# Nanobody mutations at the surface of ZipA

A glutamate near the start of the target chain places a negative charge beside strands rich in leucine and isoleucine. The target is the cell division protein ZipA from a Xanthomonadales bacterium, and the binder is a 113-residue nanobody. Every structure and binding effect described here is a computational prediction, not a measurement.

Target sequence: MGYEKIVTLFIHAKDGQQFDWYMINTAAEKVGLEFGKDNIFHRYNGFGDDKQLIFLVANMLKPGVFQPDLRTTGLVFIMTLPATMPALDMWDTMFPVGERMAELLGGKLTDENHHIFSRQRIASMREEMREFDHQHHS

Starting nanobody: EVQLVESGGGVVQPGGSLRLSCVASRINIRFTLMAWYRQTPGNQRDWLATIFFFGGTNYADSVKGRFTVSRDNAKNTVYLQMNSLRPEDTALYYCRDSMRGYWGQGTLVTVSS

In silico complex, binder last:
Amino acid sequence: MGYEKIVTLFIHAKDGQQFDWYMINTAAEKVGLEFGKDNIFHRYNGFGDDKQLIFLVANMLKPGVFQPDLRTTGLVFIMTLPATMPALDMWDTMFPVGERMAELLGGKLTDENHHIFSRQRIASMREEMREFDHQHHS
Amino acid sequence: EVQLVESGGGVVQPGGSLRLSCVASRINIRFTLMAWYRQTPGNQRDWLATIFFFGGTNYADSVKGRFTVSRDNAKNTVYLQMNSLRPEDTALYYCRDSMRGYWGQGTLVTVSS
Repeated sequence: MGYEKIVTLFIHAKDGQQFDWYMINTAAEKVGLEFGKDNIFHRYNGFGDDKQLIFLVANMLKPGVFQPDLRTTGLVFIMTLPATMPALDMWDTMFPVGERMAELLGGKLTDENHHIFSRQRIASMREEMREFDHQHHS
Repeated sequence: EVQLVESGGGVVQPGGSLRLSCVASRINIRFTLMAWYRQTPGNQRDWLATIFFFGGTNYADSVKGRFTVSRDNAKNTVYLQMNSLRPEDTALYYCRDSMRGYWGQGTLVTVSS
């Protein structure tokens, strides 16, 4: 029996700022996210009936969704493991999207403890993903 | 194989209540995004409620204030408490693992006098 894991990234608005729906939706479109009927964004790999979910993007504030009059101070990116594709591949998709989206929004990309990603932390995360894949490849 | 099994559907009078259950096998619900949908004949499945792994919940306007989604991680079960039921709530109700795209078989709720 393998273990399950949730991997998250956060984008925080800088002090005194907020993201509105237009900013969020524009950034999401530029990085290839799709807005779903459940009012959150999805990132897929593949096309049509064979596409597979890589990660979700939700609102940090209750109720966790987006709507046209929304303003928020943060976003959360979520991928769950195991999945149908390697964890490292999923991370290597999610993290650069997180970085680009934070740049587009003028926000700060952090881990769940509100710490920015140092080079060391990024390397540690990639190694953790590689180890997860090794343990689930056997 | 991942399985989602709904139960708790039945016939109830308007104003009544039902609690639906969704028992998951081969996935751990605390590590995913679980949702409830419903479907009437000839229509697409309508999203009703989502419970996030971090405990947040979200509801469609049509059921907000009447329906409550919850979970029991120890039983690997998601619930939908449905109060103040109306005839228009008659539908086949599905739970879903939204991260992996799995659906349950559905449980029928009929609200009639």

Residues are numbered sequentially along each chain, not by an antibody scheme. Each mutant is compared with the incumbent, the best design up to that point.

## Valine in place of Leu33

Leu33 lies in the binder's CDR1, and its contacts are unknown because the starting design cannot be placed reliably on ZipA. There is reason to expect that valine makes binding much stronger, and this mutant becomes the incumbent. Val33 rests against target Leu56. Its shorter side chain may let the hydrophobic surfaces approach more closely.

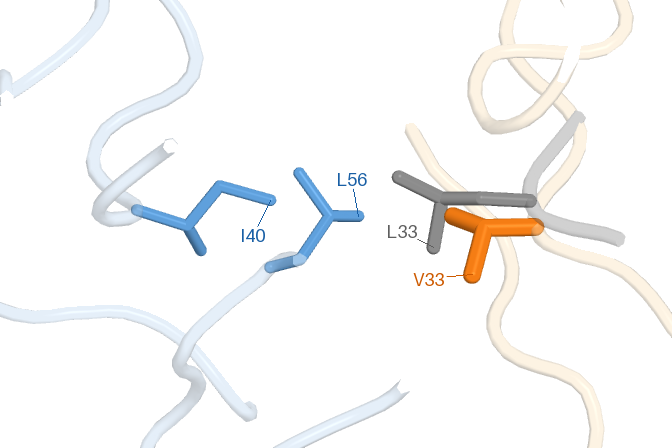
Valine in place of Leu33 near target Ile40 and Leu56, with the old side chain gray, the new one orange and target residues blue. Here and below, any dashes link polar atoms that lie close in one sampled model; the description keeps to bonds found in a majority of the models.

## Methionine in place of Phe52, serine in place of Thr57

In CDR2, Phe52 lies against target Ile40, Ala58 and Gly64, while Thr57 grazes target Pro63. Per the model, the pair probably lowers affinity, and the incumbent stays. Ser57 still grazes Pro63, but Met52 keeps only Ile40. A flexible chain may cover this patch less well than a flat ring, although the two mutations are not separated.

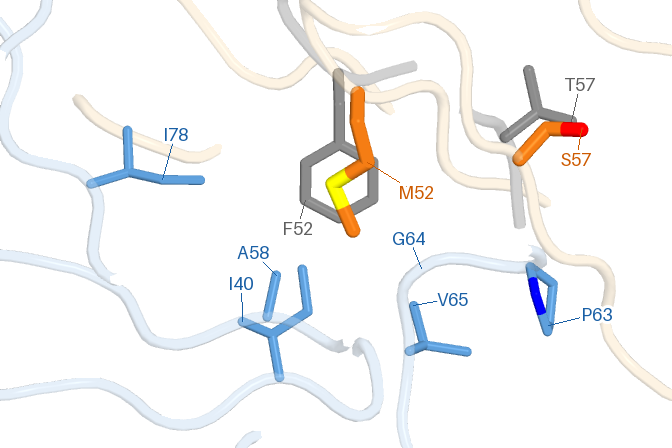
Methionine in place of Phe52 and serine in place of Thr57, with target Ile40, Ala58, Pro63, Gly64, Val65 and Ile78.

## Phenylalanine in place of Ile27, tryptophan in place of Gly56

Ile27 in CDR1 brushes target Glu4, and Gly56 in CDR2 makes no consistent contact. The doubly mutated binder is predicted to grip the target more tightly, and both mutations carry forward. Phe27 remains peripheral, whereas Trp56 spreads over the target loop from Met60 through Gly64. Binder Asn28 also gains packing and a hydrogen bond with Glu4. Burial of the broad indole ring is a plausible explanation, but neither mutation is tested alone.

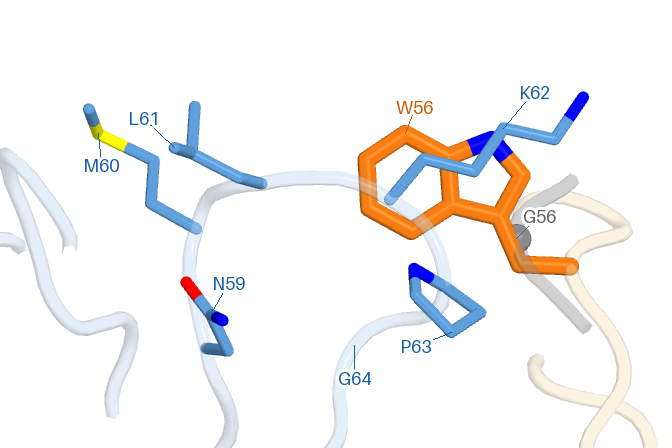
Tryptophan in place of Gly56, with the target segment from Asn59 to Gly64.

## Phenylalanine in place of Met99

Met99 in CDR3 nestles among target Leu53, Leu56, Met79 and Thr80. With phenylalanine present, the binder's hold is expected to loosen, so methionine stays. The ring keeps these neighbors and adds target Phe55 and Ile78. Touching more residues need not mean fitting better, and a rigid ring may adapt poorly here.

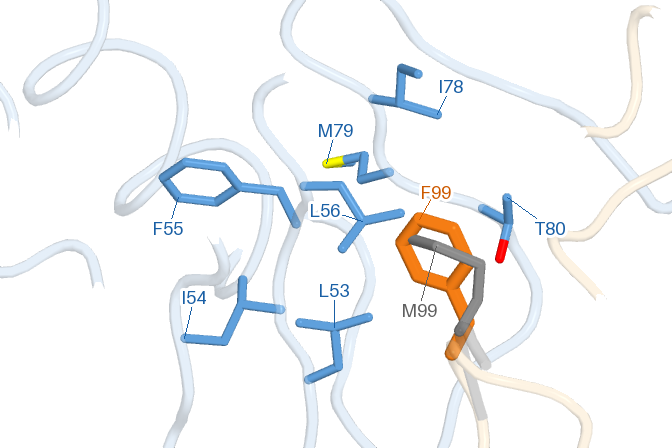
Phenylalanine in place of Met99, with target Leu53 to Leu56 and Ile78 to Thr80.

## Isoleucine in place of Phe31, alanine in place of Met99

Phe31 in CDR1 covers target Glu4, Lys5 and Ile6, and Met99 occupies its largely hydrophobic patch. Following these mutations, predicted binding is reduced, and neither is kept. Ile31 retains Glu4 and gains packing and a backbone hydrogen bond with target Thr80, but leaves Lys5 and Ile6. Ala99 reaches only target Leu56, and binder Phe52 loses target Ile40. Lost hydrophobic packing probably outweighs new contacts from binder Arg45 to target Lys37 and binder Arg100 to Thr80.

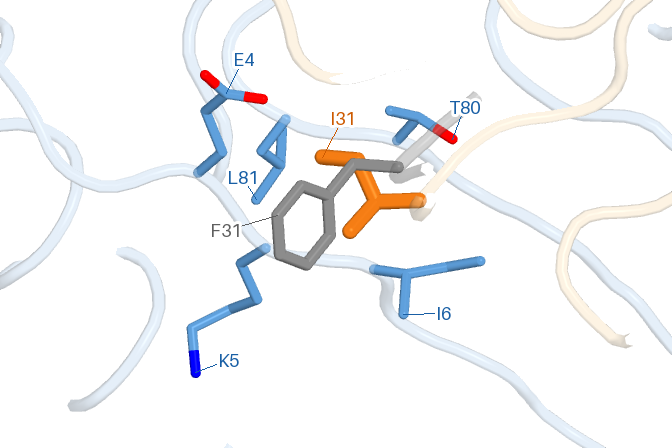
Isoleucine in place of Phe31, with target Glu4, Lys5, Ile6, Thr80 and Leu81.

## Histidine in place of Arg30

Arg30 in CDR1 makes only glancing contact with target Ile6. The calculations indicate that histidine disfavors complex formation, and arginine remains. His30 makes the same marginal contact, so the contacts do not explain the result.

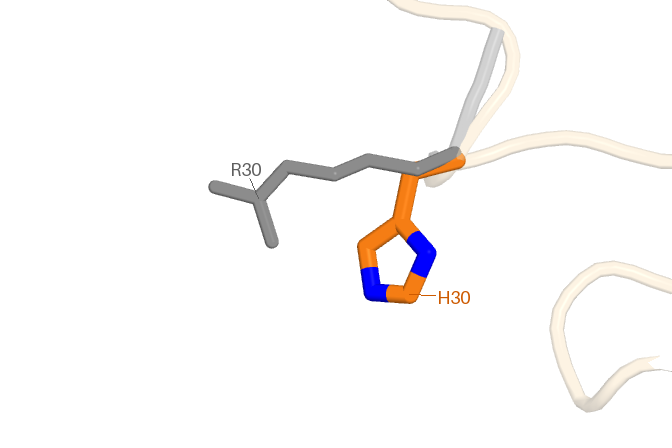
Histidine in place of Arg30, with no target residue close enough to be drawn.

## Serine in place of Phe52

The binder's Phe52 ring spans target Ile40, Ala58 and Gly64. Serine is expected to make binding much weaker and is set aside. The model no longer settles on a dependable arrangement of the complex, suggesting that a small polar residue removes a hydrophobic anchor.

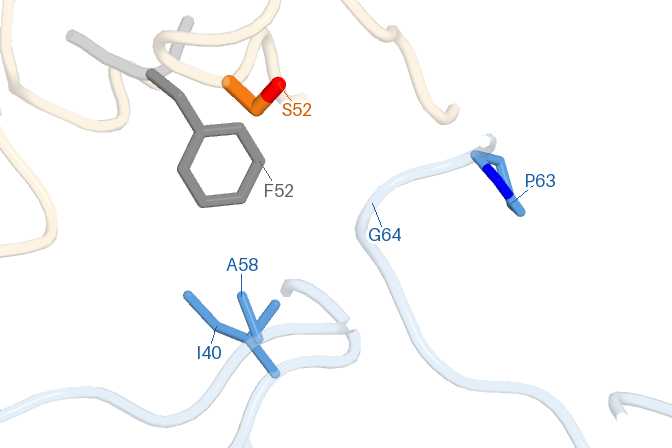
Serine in place of Phe52, with target Ile40, Ala58, Pro63 and Gly64.

## Aspartate in place of Asn28, tyrosine in place of Phe31

In CDR1, Asn28 packs against target Glu4 and hydrogen-bonds to it through both backbone and side chain, while Phe31 covers target Glu4 to Ile6. Per the model, the pair probably lowers affinity, leaving the incumbent unchanged. Tyr31 preserves the ring's packing. Asp28 keeps only the backbone bond and brings a negative charge close to Glu4. Repulsion is the likely cause, though tyrosine may contribute.

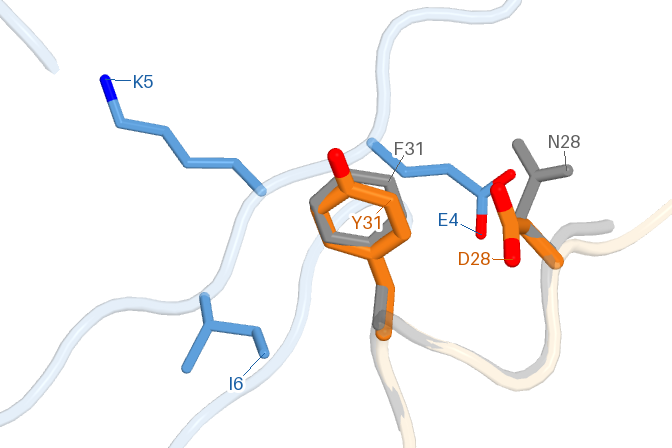
Aspartate in place of Asn28 and tyrosine in place of Phe31, with target Glu4, Lys5 and Ile6.

## Tryptophan in place of Phe52

Binder Phe52 sits against target Ile40, Ala58 and Gly64. The tryptophan form is predicted to grip less tightly and is not retained. Trp52 keeps Ile40 and Ala58 but trades Gly64 for target Ile78, and binder Asn58 gains a hydrogen bond to the backbone of target Pro63. The larger ring apparently sits differently in a space better matched to phenylalanine.

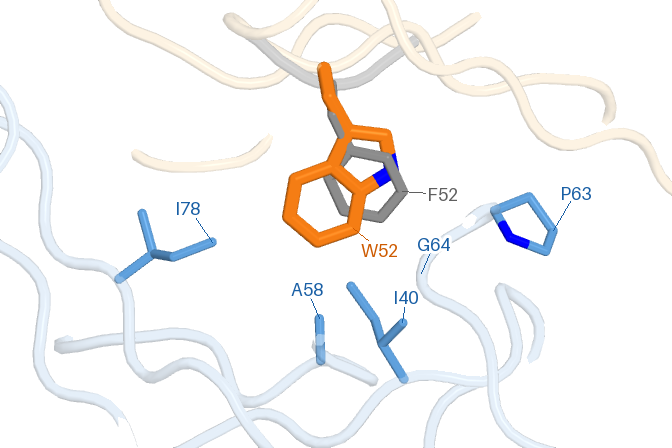
Tryptophan in place of Phe52, with target Ile40, Ala58, Pro63, Gly64 and Ile78.

## Tyrosine in place of Phe53

Phe53 in CDR2 leans on target Ile6 and Ile78. Provided tyrosine is present, the modelled hold tightens, and this mutant becomes the incumbent. Tyr53 touches the same isoleucines with no new hydrogen bond evident, so the contacts leave the gain unexplained.

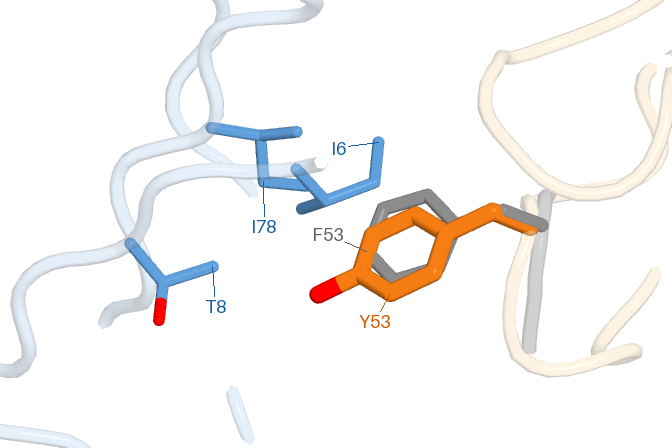
Tyrosine in place of Phe53, with target Ile6, Thr8 and Ile78.

## Phenylalanine in place of Met99, alongside Tyr53

Binder Met99 now reaches target Ile78 as well as Leu53, Leu56, Met79 and Thr80. Following the mutation, computed binding is greatly reduced, and methionine stays. Phe99 adds target Phe55, but binder Phe31 loses its packing on target Lys5 and a backbone hydrogen bond that it makes to Thr80 in the incumbent. The ring may disturb how neighboring CDR1 is seated.

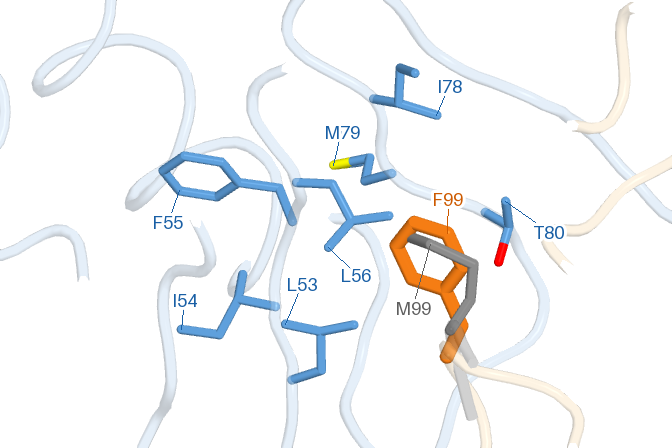
Phenylalanine in place of Met99, with target Leu53 to Leu56 and Ile78 to Thr80.

## Serine in place of Asn28, asparagine in place of Phe31

Binder Asn28 hydrogen-bonds to target Glu4, while Phe31 covers target Glu4 to Ile6 and bonds through its backbone to target Thr80. The calculations indicate that the pair strongly disfavors complex formation, and both are dropped. Ser28 only skims Glu4. Asn31 forms a hydrogen bond to Glu4 and retains Ile6 and Thr80, but no longer packs on Glu4 or Lys5. The new bond seems a poor exchange for the combined losses.

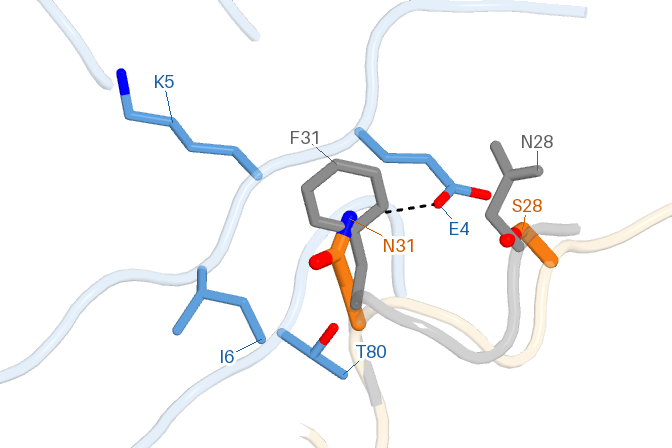
Serine in place of Asn28 and asparagine in place of Phe31, with target Glu4, Lys5, Ile6 and Thr80.

## Glutamate in place of Phe52

Binder Phe52 faces the nonpolar surface of target Ile40, Ala58 and Gly64. There is reason to expect that glutamate makes binding much weaker, so the incumbent stands. No reliable docked structure emerges, probably because the ring is lost and burying a carboxylate here is costly.

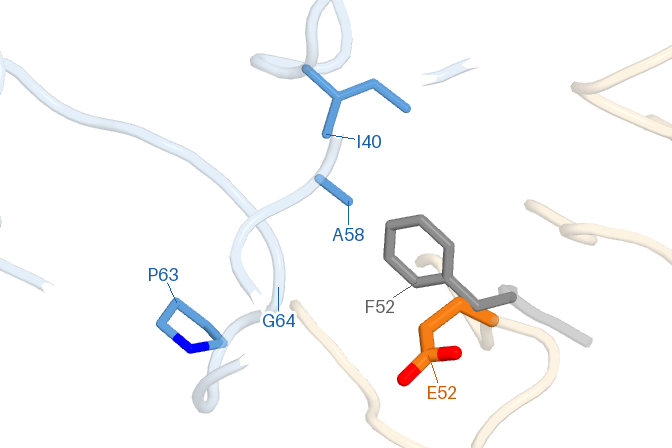
Glutamate in place of Phe52, with target Ile40, Ala58, Pro63 and Gly64.

## Glycine in place of Asn58

Asn58 in CDR2 rests on target Val65. Per the model, glycine probably boosts affinity, and it carries forward. Gly58 lightly touches target Pro63 and Val65. Binder Trp56 loses target Gly64, while Gln44 in the binder's framework gains a hydrogen bond to target Lys37. Removing the side chain may let the nanobody settle at a better angle.

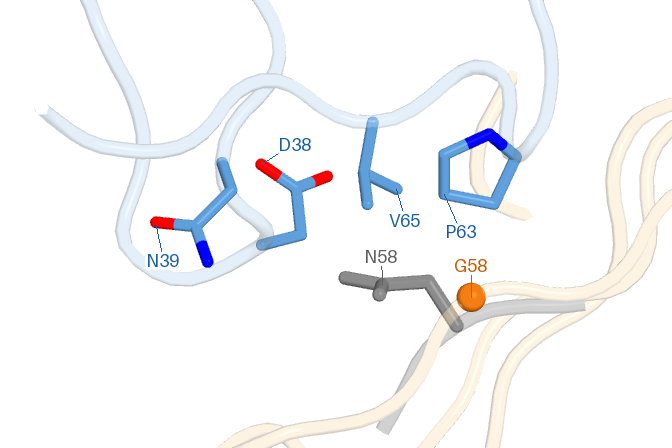
Glycine in place of Asn58, with target Asp38, Asn39, Pro63 and Val65.

## Phenylalanine in place of Met99, alongside Tyr53 and Gly58

Binder Met99 still contacts target Leu53, Leu56, Ile78, Met79 and Thr80. The phenylalanine form is predicted to grip far less tightly and is discarded. Phe99 touches the same residues, but other contacts shift. Binder Ala35 and Tyr37 engage target Asp38, while binder Gln44 and Trp47 release target Lys37 and binder Arg100 loses its hydrogen bond to the backbone of target Pro82. Accommodating the ring appears to displace the binder.

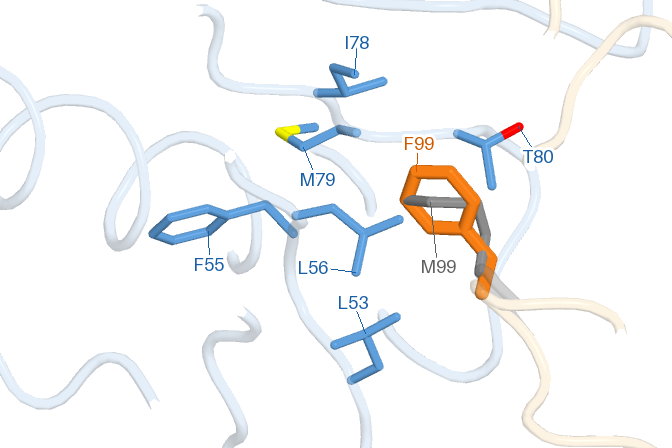
Phenylalanine in place of Met99, with target Leu53, Phe55, Leu56, Ile78, Met79 and Thr80.

## The resulting design

The best design is the Gly58 mutant, which also carries Phe27, Val33, Tyr53 and Trp56. It is predicted to bind far better than the starting nanobody, with a confidently modelled interface.

Final sequence: EVQLVESGGGVVQPGGSLRLSCVASRFNIRFTVMAWYRQTPGNQRDWLATIFYFGWTGYADSVKGRFTVSRDNAKNTVYLQMNSLRPEDTALYYCRDSMRGYWGQGTLVTVSS

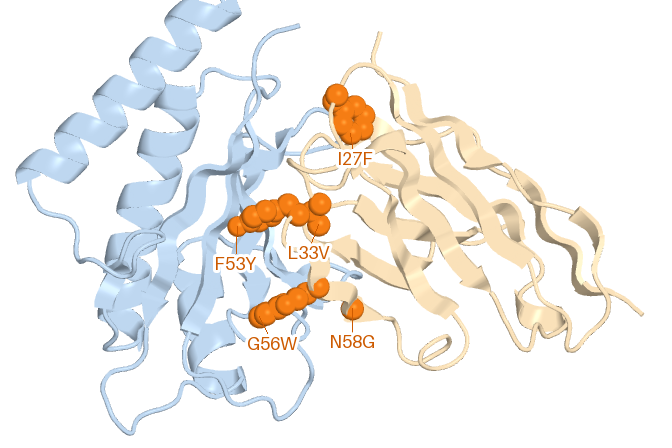
The whole final complex, with the target pale blue, the binder pale orange and side chains that differ from the start as orange spheres.

## What ZipA wants from a binder

The predictions favor a closely fitted hydrophobic center: binder Val33 on target Leu56, Phe52 on target Ile40, Ala58, Gly64 and Val65, and a flexible Met99 among target Leu53, Leu56 and Ile78 to Thr80. Around it they favor Tyr53 against target Ile6 and Ile78, and glycine at binder position 58. With less certainty, since these positions change only in paired mutations, they favor Phe31 over target Glu4 to Ile6 and Trp56 over target Met60 to Pro63.

At the edges, target Glu4 takes hydrogen bonds from the neutral Asn28 and a salt bridge from Arg100. The binder's framework contributes too, with Gln44 bonding to target Lys37 and Trp47 packing on target Lys37, Asp38 and Val65.

The predictions argue against small polar, acidic or oversized residues at binder position 52, leucine at 33, histidine at 30, phenylalanine at 99, and probably a negative charge beside target Glu4.